Nanobody substitutions against a Guyparkeria DUF192 protein

The surface that the nanobody covers on this DUF192 domain-containing protein from Guyparkeria is made mostly of two loop stretches, one with exposed aromatic side chains and the other rich in proline. All structures and outcomes described here are model predictions, and none comes from an experiment.

Target sequence: MWLGGERFQVELATTPTSRQRGLMHRPPLADNQGMLFIYPDEAPRSFWMKNVSFAIDILYLDADWRLVQRHESVPPCRRDPCPGYPSDAAARYVLELSAGTASRLSLERGTQIDPPVPVDAPKKKAPD

Starting nanobody: EVQLVESGGGLVQPGGSLRLSCAASGYTSSINGMGWYRQAPGKGREFVAAISRSGGTNYADSVKGRFTISRDNSKNTVYLQMNSLRAEDTAVYYCAAQTDGNGGLVYWGQGTQVTVSS

Structure prediction before any mutation:
């Protein structure tokens, strides 16, 4: 997907299981990598950093792909229960990026995000 | 569906105490954890304290030693004992319940105002 004129490779989390796992037990994201969580509904969300060993930016998007909340440079969780980082507003998509990316690209509340495009083919497209 | 009702907010002098309550009802067997968040004017909602189903607790650094989260296992009710209150604790306090792991549904109460003023 394209953010601030730069191409990012994002992993999609589209099922209850993949969304629950998220970035758990993963190595740190590269500067051009992220994870996009896709929900069937628009609702208040809260993310935590359980079993995520590196800092990230958490961006909450409404059904129109508008950024409604962000949490920048969210640290790893050291003690259960982990703190939640809420969307405050209803969100349908959540984008996790390497820490500091949102500020670097000026991704602020109200920013319109372009929906993801498929990676280069010959592969069949999957629904987002 | 889960409903959360907060109570116990009010006006208190610096150094005073308040005890907030949050009662959960509905499909409460799905709740994995409950906690308290607060929102001061012009700021986002910030974490205050959480308690897990197993009884583990976590606190924001700004409230450690002053606030205590607890729960009544039989009543699906979570309490926040707030001692040694300061002006910077002034906020709307929200109860939250999370039914899934990371990124799942979160339920919010309506909020209760806590004002610390001399």
């Amino acid at each position: 997907m394209w953010l601030g004129g730069e191409r990012f490779q994002v992993e999609l989390a589209t099922t209850p299981t993949s969304r629950q796992r998220g970035l758990m037990h993963r190595p740190p994201l590269a500067d051009n990598q992220g994870m996009l969580f896709i929900y069937p509904d628009e609702a208040p969300r809260s993310f935590w950093m359980k079993n995520v060993s590196f800092a990230i930016d958490i961006l909450y998007l409404d059904a129109d792909w508008r950024l409604v909340q962000r949490h920048e440079s969210v640290p790893p969780c050291r003690r259960d229960p982990c703190p939640g980082y809420p969307s405050d507003a209803a969100a349908r998509y959540v984008l996790e990026l390497s820490a500091g990316t949102a500020s670097r690209l000026s991704l602020e509340r109200g920013t319109q995000i372009d929906p993801p495009v498929p990676v280069d083919a010959p592969k069949k497209k999957a629904p987002d | 569906e889960v409903q959360l009702v907060e109570s116990g907010g009010g006006l208190v002098q610096p150094g005073g105490s308040l005890r907030l309550s949050c009662a959960a009802s509905g499909y409460t067997s799905s709740i994995n954890g409950m906690g308290w968040y607060r929102q001061a004017p012009g700021k986002g909602r910030e974490f205050v304290a959480a308690i897990s189903r197993s009884g583990g607790t976590n606190y924001a650094d700004s409230v450690k030693g002053r606030f205590t989260i607890s729960r009544d296992n039989s009543k699906n009710t979570v309490y926040l004992q707030m001692n040694s209150l300061r002006a910077e604790d002034t906020a709307v306090y929200y109860c939250a319940a999370q039914t899934d792991g990371n990124g799942g549904l979160v339920y919010w109460g309506q909020g209760t105002q806590v004002t610390v003023s001399s």

Residues are numbered sequentially along each chain, without an antibody numbering scheme. At the start, the binder's CDR3 lies along target Arg45, Ser46 and Trp48, while its CDR2 meets target Arg79 and Pro81. Binder framework residues Tyr37, Phe47 and Trp108 cover the target from Pro83 to Pro86. Each step alters the parent sequence, meaning the best design so far, and is compared with it.

Step 1 changes Ser52 to Asp in CDR2 and Leu105 to Arg in CDR3, and predicted affinity increases greatly. Binder Asp52 rests on target Pro81, as the serine does. Leu105 has no lasting contact, whereas Arg105 forms a salt bridge with target Asp41 and lies against Ala43. The binder's backbone gains hydrogen bonds at Gly103 and Val106, to target Arg45 and Pro44 respectively. Charge pairing plausibly helps, but neither substitution is tested alone here. Both enter the parent sequence.

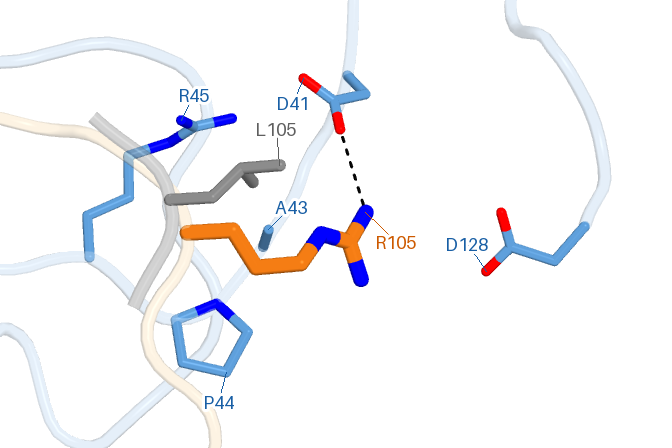
Leu105 to Arg near target Asp41, Ala43, Pro44 and Arg45, with the old side chain gray, the new one orange and target residues blue. Only one of the repeated predictions is pictured each time, with dashes for its possible hydrogen bonds; a bond that most other predictions lack is treated as absent in the text.

Step 2 changes Asp100 to Gly in CDR3, which is predicted to strengthen binding. Neither residue stays in contact with the target. Binder Gln98 loses its hydrogen bond to target Ser46, and Arg105 loses its salt bridge, so the contacts do not explain the gain. Glycine may let the loop bend more comfortably. It is carried forward.

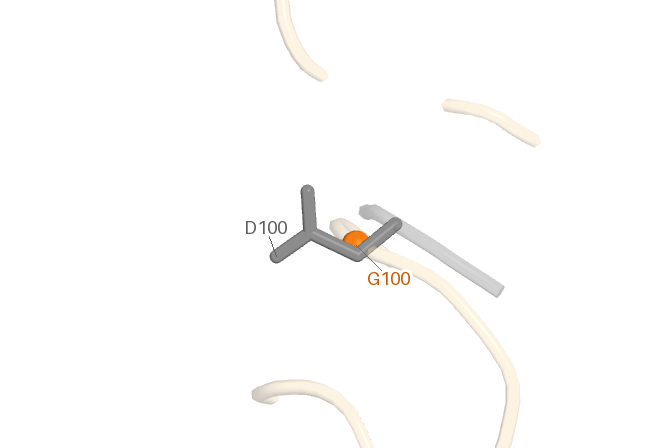
Asp100 to Gly, with no target residue close enough to draw.

Step 3 changes Asn58 to Phe in CDR2, and the design is much less likely to bind, by the model. The asparagine sits against target Arg79 and Pro81 and hydrogen-bonds to the backbone of both. A phenyl ring cannot make those bonds and needs more room, which may be why the variant has no reliable placement on the target. Asn58 stays.

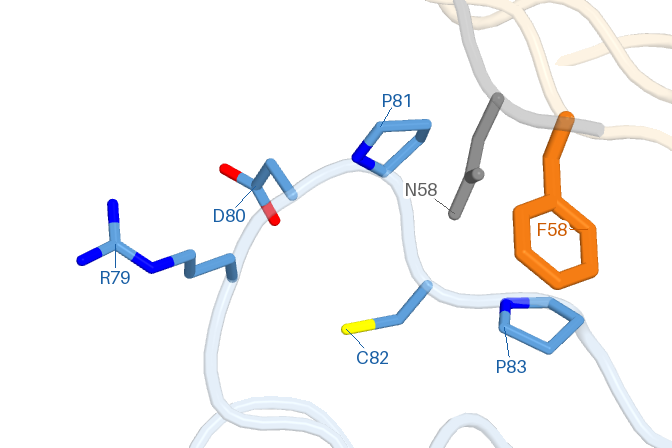
Asn58 to Phe beside the target loop from Arg79 to Pro83.

Step 4 changes Thr57 to Asn in CDR2 and Gly103 to Arg in CDR3, and predicted affinity decreases. Binder position 57 keeps its backbone hydrogen bond to target Arg79. Arg103 reaches target Arg19, Gln20, Phe37 and Phe47 and pairs with Glu96, but the glycine's backbone bonds to target Arg45 and Ser46 disappear. Binder Asn102 also loses its hold on target Tyr39, Phe47 and Trp48. The arginine seems to displace its neighbour, though either substitution could contribute. Neither is kept.

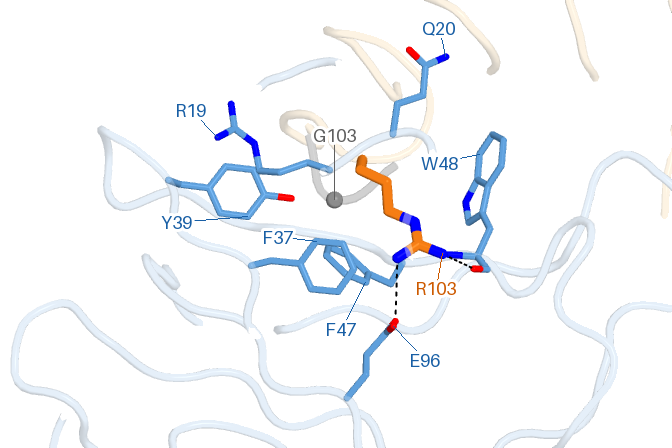
Gly103 to Arg among target Arg19, Gln20, Phe37, Tyr39, Phe47, Trp48 and Glu96.

Step 5 changes Arg105 to Ala, which is predicted to weaken binding sharply. In this parent sequence the arginine lies against target Ala43, and alanine makes no lasting contact. The binder shifts, picking up some backbone hydrogen bonds while its Asn102 loses contacts with target Tyr39, Phe47 and Trp48. Arginine may therefore help position the whole of CDR3, and it is retained.

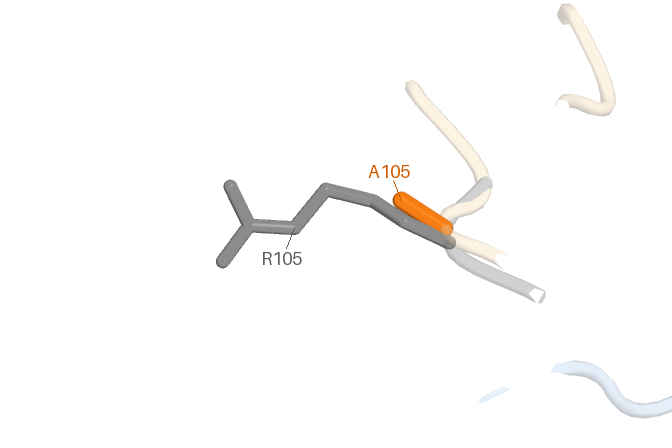
Arg105 to Ala, with the earlier binder overlaid on the new pose and no target residue near enough to draw.

Step 6 changes Asn58 to Lys, and predicted affinity falls steeply. Lysine lies along target Pro81 and Pro83 without making the asparagine's bonds to the backbone. Binder Ala50 and Asp52 both come off target Pro81, and new hydrogen bonds elsewhere, including to target Ser46, evidently do not compensate. The short amide appears to seat CDR2 in a way that a long, charged side chain cannot. The parent sequence stands.

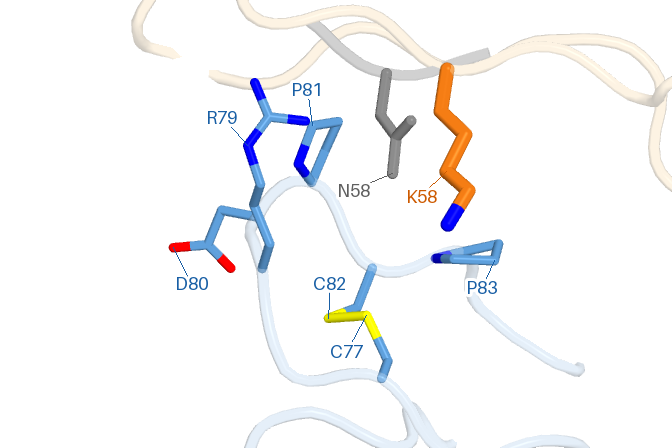
Asn58 to Lys near target Cys77 and the stretch from Arg79 to Pro83.

Step 7 changes Arg105 to Lys, and by the model binding becomes far less likely. Lysine preserves the positive charge but not the contact with target Ala43, and binder Asn102 loses its backbone bond to target Tyr39. Taken with the alanine result, this suggests that arginine's reach and flat guanidinium group matter beyond its charge. Lysine is not adopted.

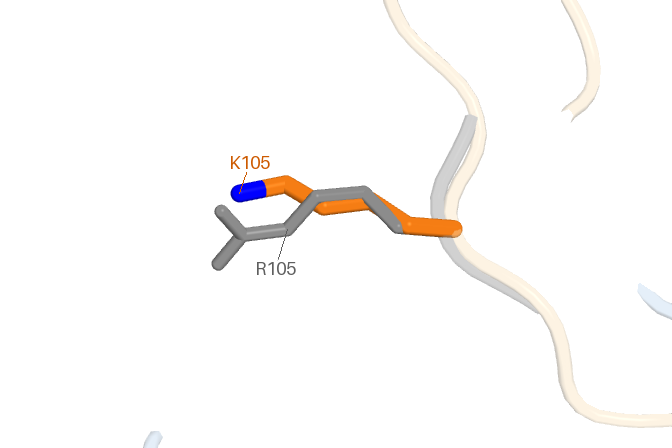
Arg105 to Lys, with the earlier binder superposed on the new pose and no target residue within drawing distance.

Step 8 changes Asn102 to Leu in CDR3, and predicted affinity increases. The asparagine touches target Phe47 and Trp48 and hydrogen-bonds to the Trp48 backbone. Leucine gives up that bond but keeps both contacts, and adds target Phe37 and the helix residues Arg19 and Gln20. Its own backbone still bonds to target Tyr39 and now to Gln20 too. A branched nonpolar side chain probably fills this largely aromatic pocket better than an amide. Leu102 joins the parent sequence.

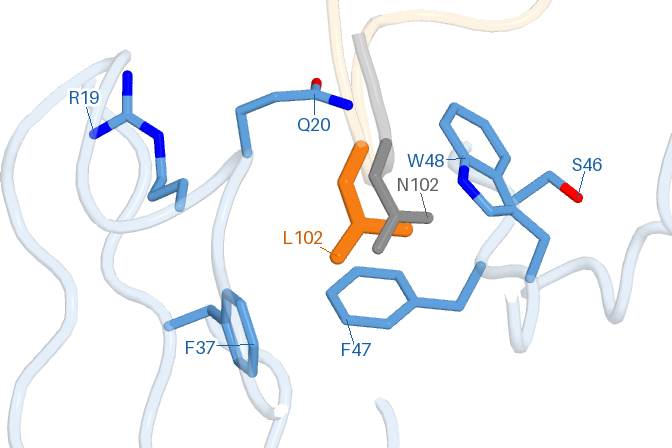
Asn102 to Leu amid target Arg19, Gln20, Phe37, Phe47 and Trp48.

Step 9 changes Asp52 to Ser and Leu102 to Asn, and the pair is predicted to weaken binding. Either residue at binder position 52 rests on target Pro81. Asn102 recovers its bond to the target Trp48 backbone but no longer fits against Arg19, Gln20 and Phe37. Undoing step 8 is enough to account for a decrease, so the serine's effect remains unresolved. Both reversions are discarded.

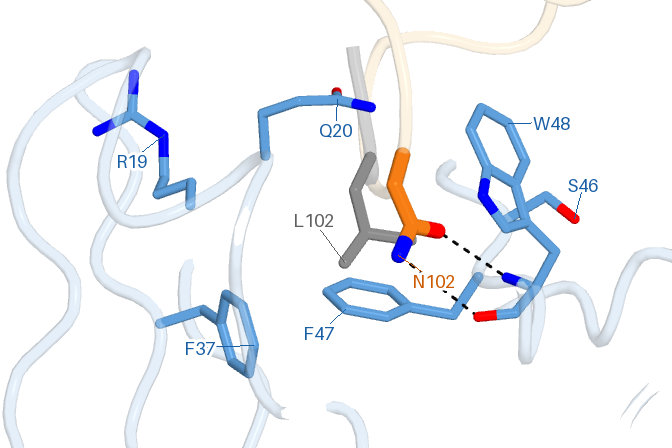
Leu102 to Asn, shown with target Arg19, Gln20, Phe37, Phe47 and Trp48.

Step 10 changes Val106 to Thr in CDR3, leaving the design less likely to bind, by the model. The backbone bond to target Pro44 and the contact with Arg45 survive. Threonine has nearly the shape of valine, but its hydroxyl replaces close packing against target Ser46 with a hydrogen bond to that residue's backbone. The bond may not repay the cost of taking a polar group out of water. Valine remains.

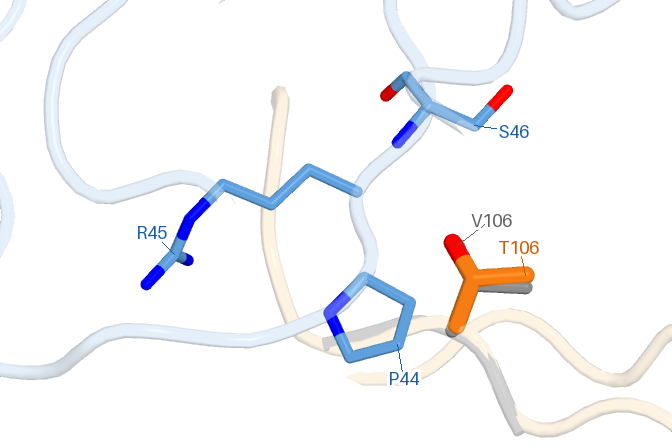
Val106 to Thr against target Pro44, Arg45 and Ser46.

Step 11 changes Asn58 to Trp, and predicted affinity drops heavily. The model cannot settle on a bound arrangement, so there are no new contacts to assess. As with phenylalanine, a bulky ring is probably a poor replacement for the small amide that bonds to the backbone of target Arg79 and Pro81. The parent sequence is unchanged.

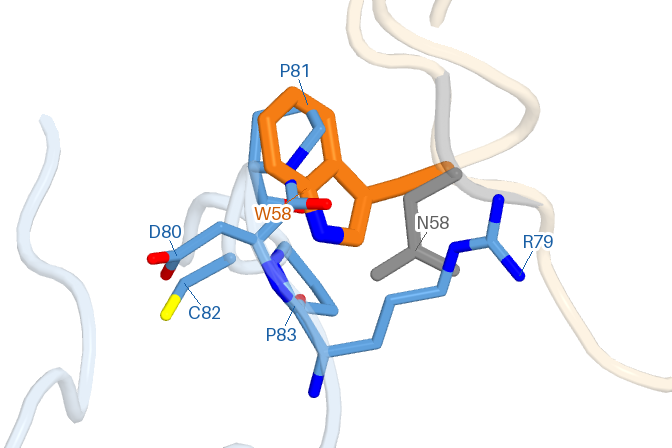
Asn58 to Trp, with the variant overlaid on the earlier pose beside target Arg79 to Pro83.

Step 12 changes Thr57 to Lys and Gly103 to Thr, which together are predicted to weaken binding greatly. Both original residues bond through their backbones, Thr57 to target Arg79 and Gly103 to target Arg45 and Ser46. The variant yields no dependable pose. Lysine might be repelled by target Arg79, or threonine might distort CDR3, but the two effects cannot be separated. Both are set aside.

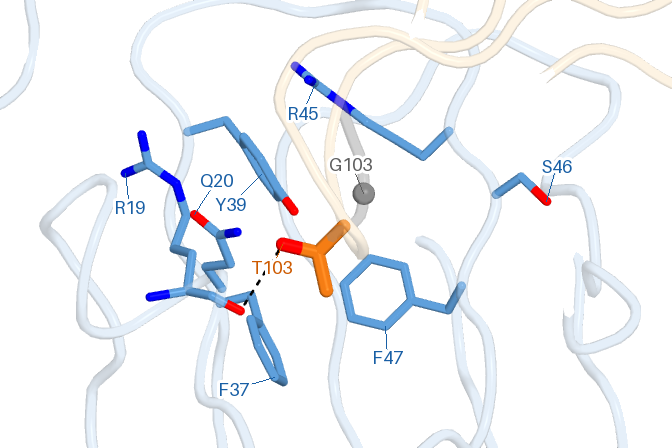
Gly103 to Thr near target Phe37, Tyr39, Arg45, Ser46 and Phe47.

Step 13 changes Val106 to Ser, and predicted affinity decreases. Like threonine, serine keeps the bond to target Pro44 and the contact with Arg45, and trades packing on Ser46 for a hydrogen bond to its backbone. The matching results suggest that nonpolar contact is worth more here than a hydroxyl. Val106 is kept.

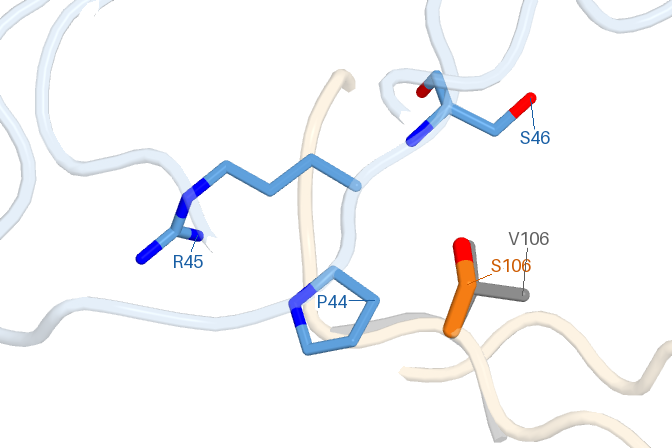
Val106 to Ser alongside target Pro44, Arg45 and Ser46.

Step 14 changes Gln98 to Asp and Val106 to Ile, both in CDR3, and the model finds binding much less likely. Gln98 leans on target Trp48, while the shorter, charged aspartate holds no contact. Ile106 retains valine's contacts and adds packing against target Pro44. Meanwhile, binder Leu102 loses target Phe37 and its backbone bonds to Gln20 and Tyr39. Either substitution could be unsettling the loop, and neither goes forward.

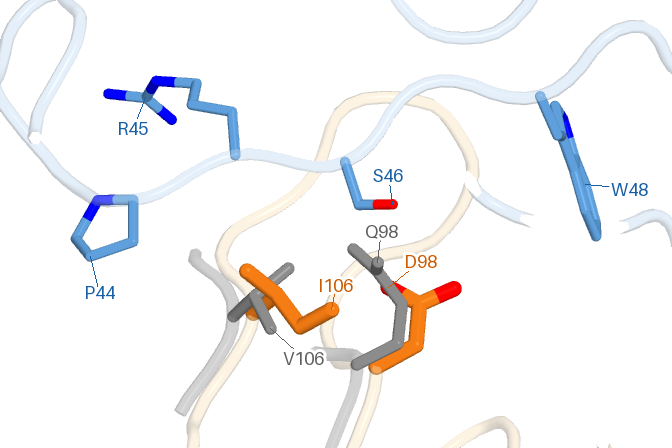
Val106 to Ile and Gln98 to Asp, with target Pro44, Arg45, Ser46 and Trp48.

Step 15 changes Gly103 to Tyr, which is predicted to weaken binding. The ring reaches target Phe37, Tyr39, Phe47, Ile58, Tyr60 and Val94 and hydrogen-bonds to Glu96. However, the backbone bond to target Ser46 goes, and binder Leu102 moves off target Trp48 toward Met49 and Asn51. Binder Tyr37 and Asn58 also lose bonds to target Gly84 and Arg79 respectively. Accommodating the ring seems to cost the wider interface more than it gains locally. Glycine stays.

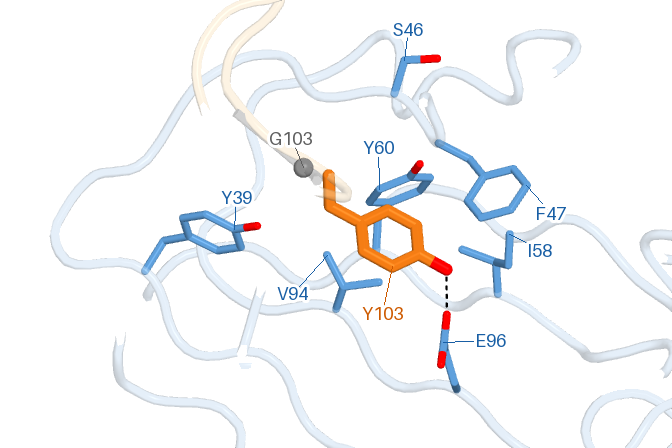
Gly103 to Tyr among target Tyr39, Phe47, Ile58, Tyr60, Val94 and Glu96.

Step 16 changes Asn58 to Tyr and Arg105 to His, and predicted affinity decreases sharply. No trustworthy pose emerges. The pair removes both the amide that bonds to target Arg79 and Pro81 and the arginine, which in the current parent sequence touches target Ala43 and again pairs with Asp41. Earlier single substitutions make both positions suspect, so the loss cannot be assigned to one. The pair is dropped.

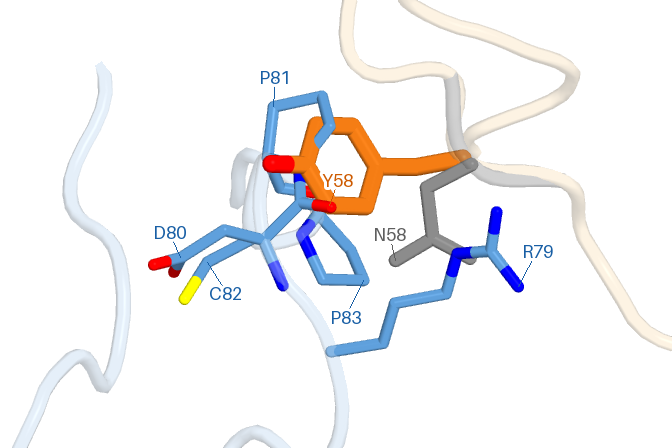
Asn58 to Tyr, with the variant placed on the earlier pose next to target Arg79 to Pro83.

Step 17 changes Leu102 to Ser, and the design is less likely to bind, by the model. Serine touches target Trp48 and bonds to its backbone, but leaves Arg19, Gln20, Phe37 and Phe47 uncovered. The backbone bond to target Tyr39 passes to binder Gly103. As with asparagine, a polar side chain appears to fill the pocket less well. Leucine is retained.

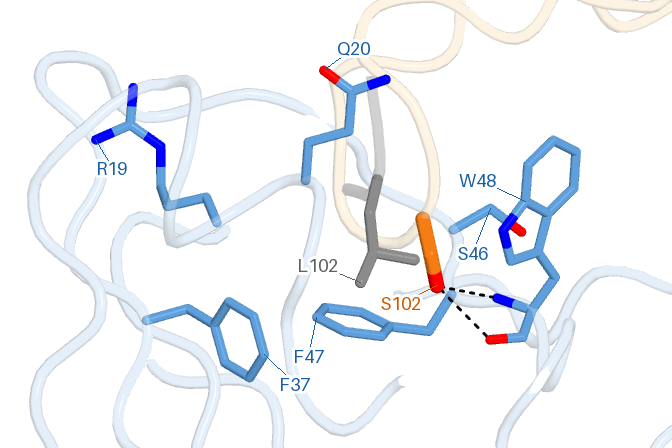
Leu102 to Ser, with target Arg19, Gln20, Phe37, Phe47 and Trp48 around it.

Step 18 changes Asp52 to Leu, which is predicted to weaken binding considerably. Leucine keeps the contact with target Pro81 and also touches Asp80, but binder Asn58 loses its packing and hydrogen bond at target Arg79. The bulkier nonpolar group may nudge CDR2 out of place. Asp52 remains in the parent sequence.

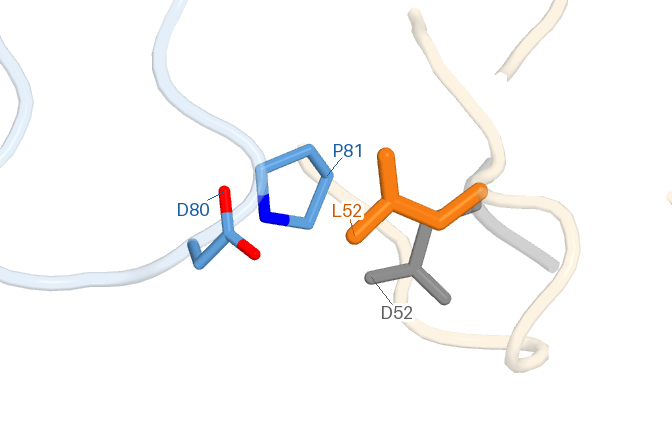
Asp52 to Leu beside target Asp80 and Pro81.

The best design overall comes from step 8 and carries Ser52 to Asp, Asp100 to Gly, Asn102 to Leu and Leu105 to Arg. Its predicted affinity is far above that of the starting nanobody, although the model is only moderately confident of the interface.

Final nanobody: EVQLVESGGGLVQPGGSLRLSCAASGYTSSINGMGWYRQAPGKGREFVAAIDRSGGTNYADSVKGRFTISRDNSKNTVYLQMNSLRAEDTAVYYCAAQTGGLGGRVYWGQGTQVTVSS

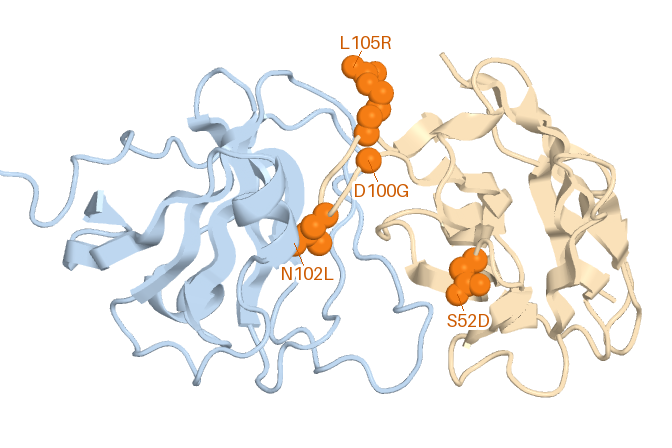
The final complex, with the target pale blue, the binder pale orange and side chains that differ from the start as orange spheres.

Against this target, the predictions favor a CDR3 that combines nonpolar packing with backbone hydrogen bonds. Binder position 102 does best with leucine in the pocket lined by target Arg19, Gln20, Phe37, Phe47 and Trp48. Glycine at 103 and valine at 106 hold the binder's backbone along target Pro44 to Ser46. Position 105 calls for arginine near target Asp41 and Ala43, and glycine is preferred to aspartate at 100 despite making no contact.

On the proline-rich loop, the predictions favor asparagine at binder position 58, bonding to the backbone of target Arg79 and Pro81, and a small polar residue such as aspartate at 52. Binder Tyr37, Phe47 and Trp108 cover the adjoining target surface, though no step tests them. The model disfavors rings or lysine at 58, leucine at 52, polar residues at 102, bulk at 103, alanine or lysine at 105, and hydroxyl groups at 106. Extra contacts that come at the expense of existing ones are repeatedly predicted to be a poor trade.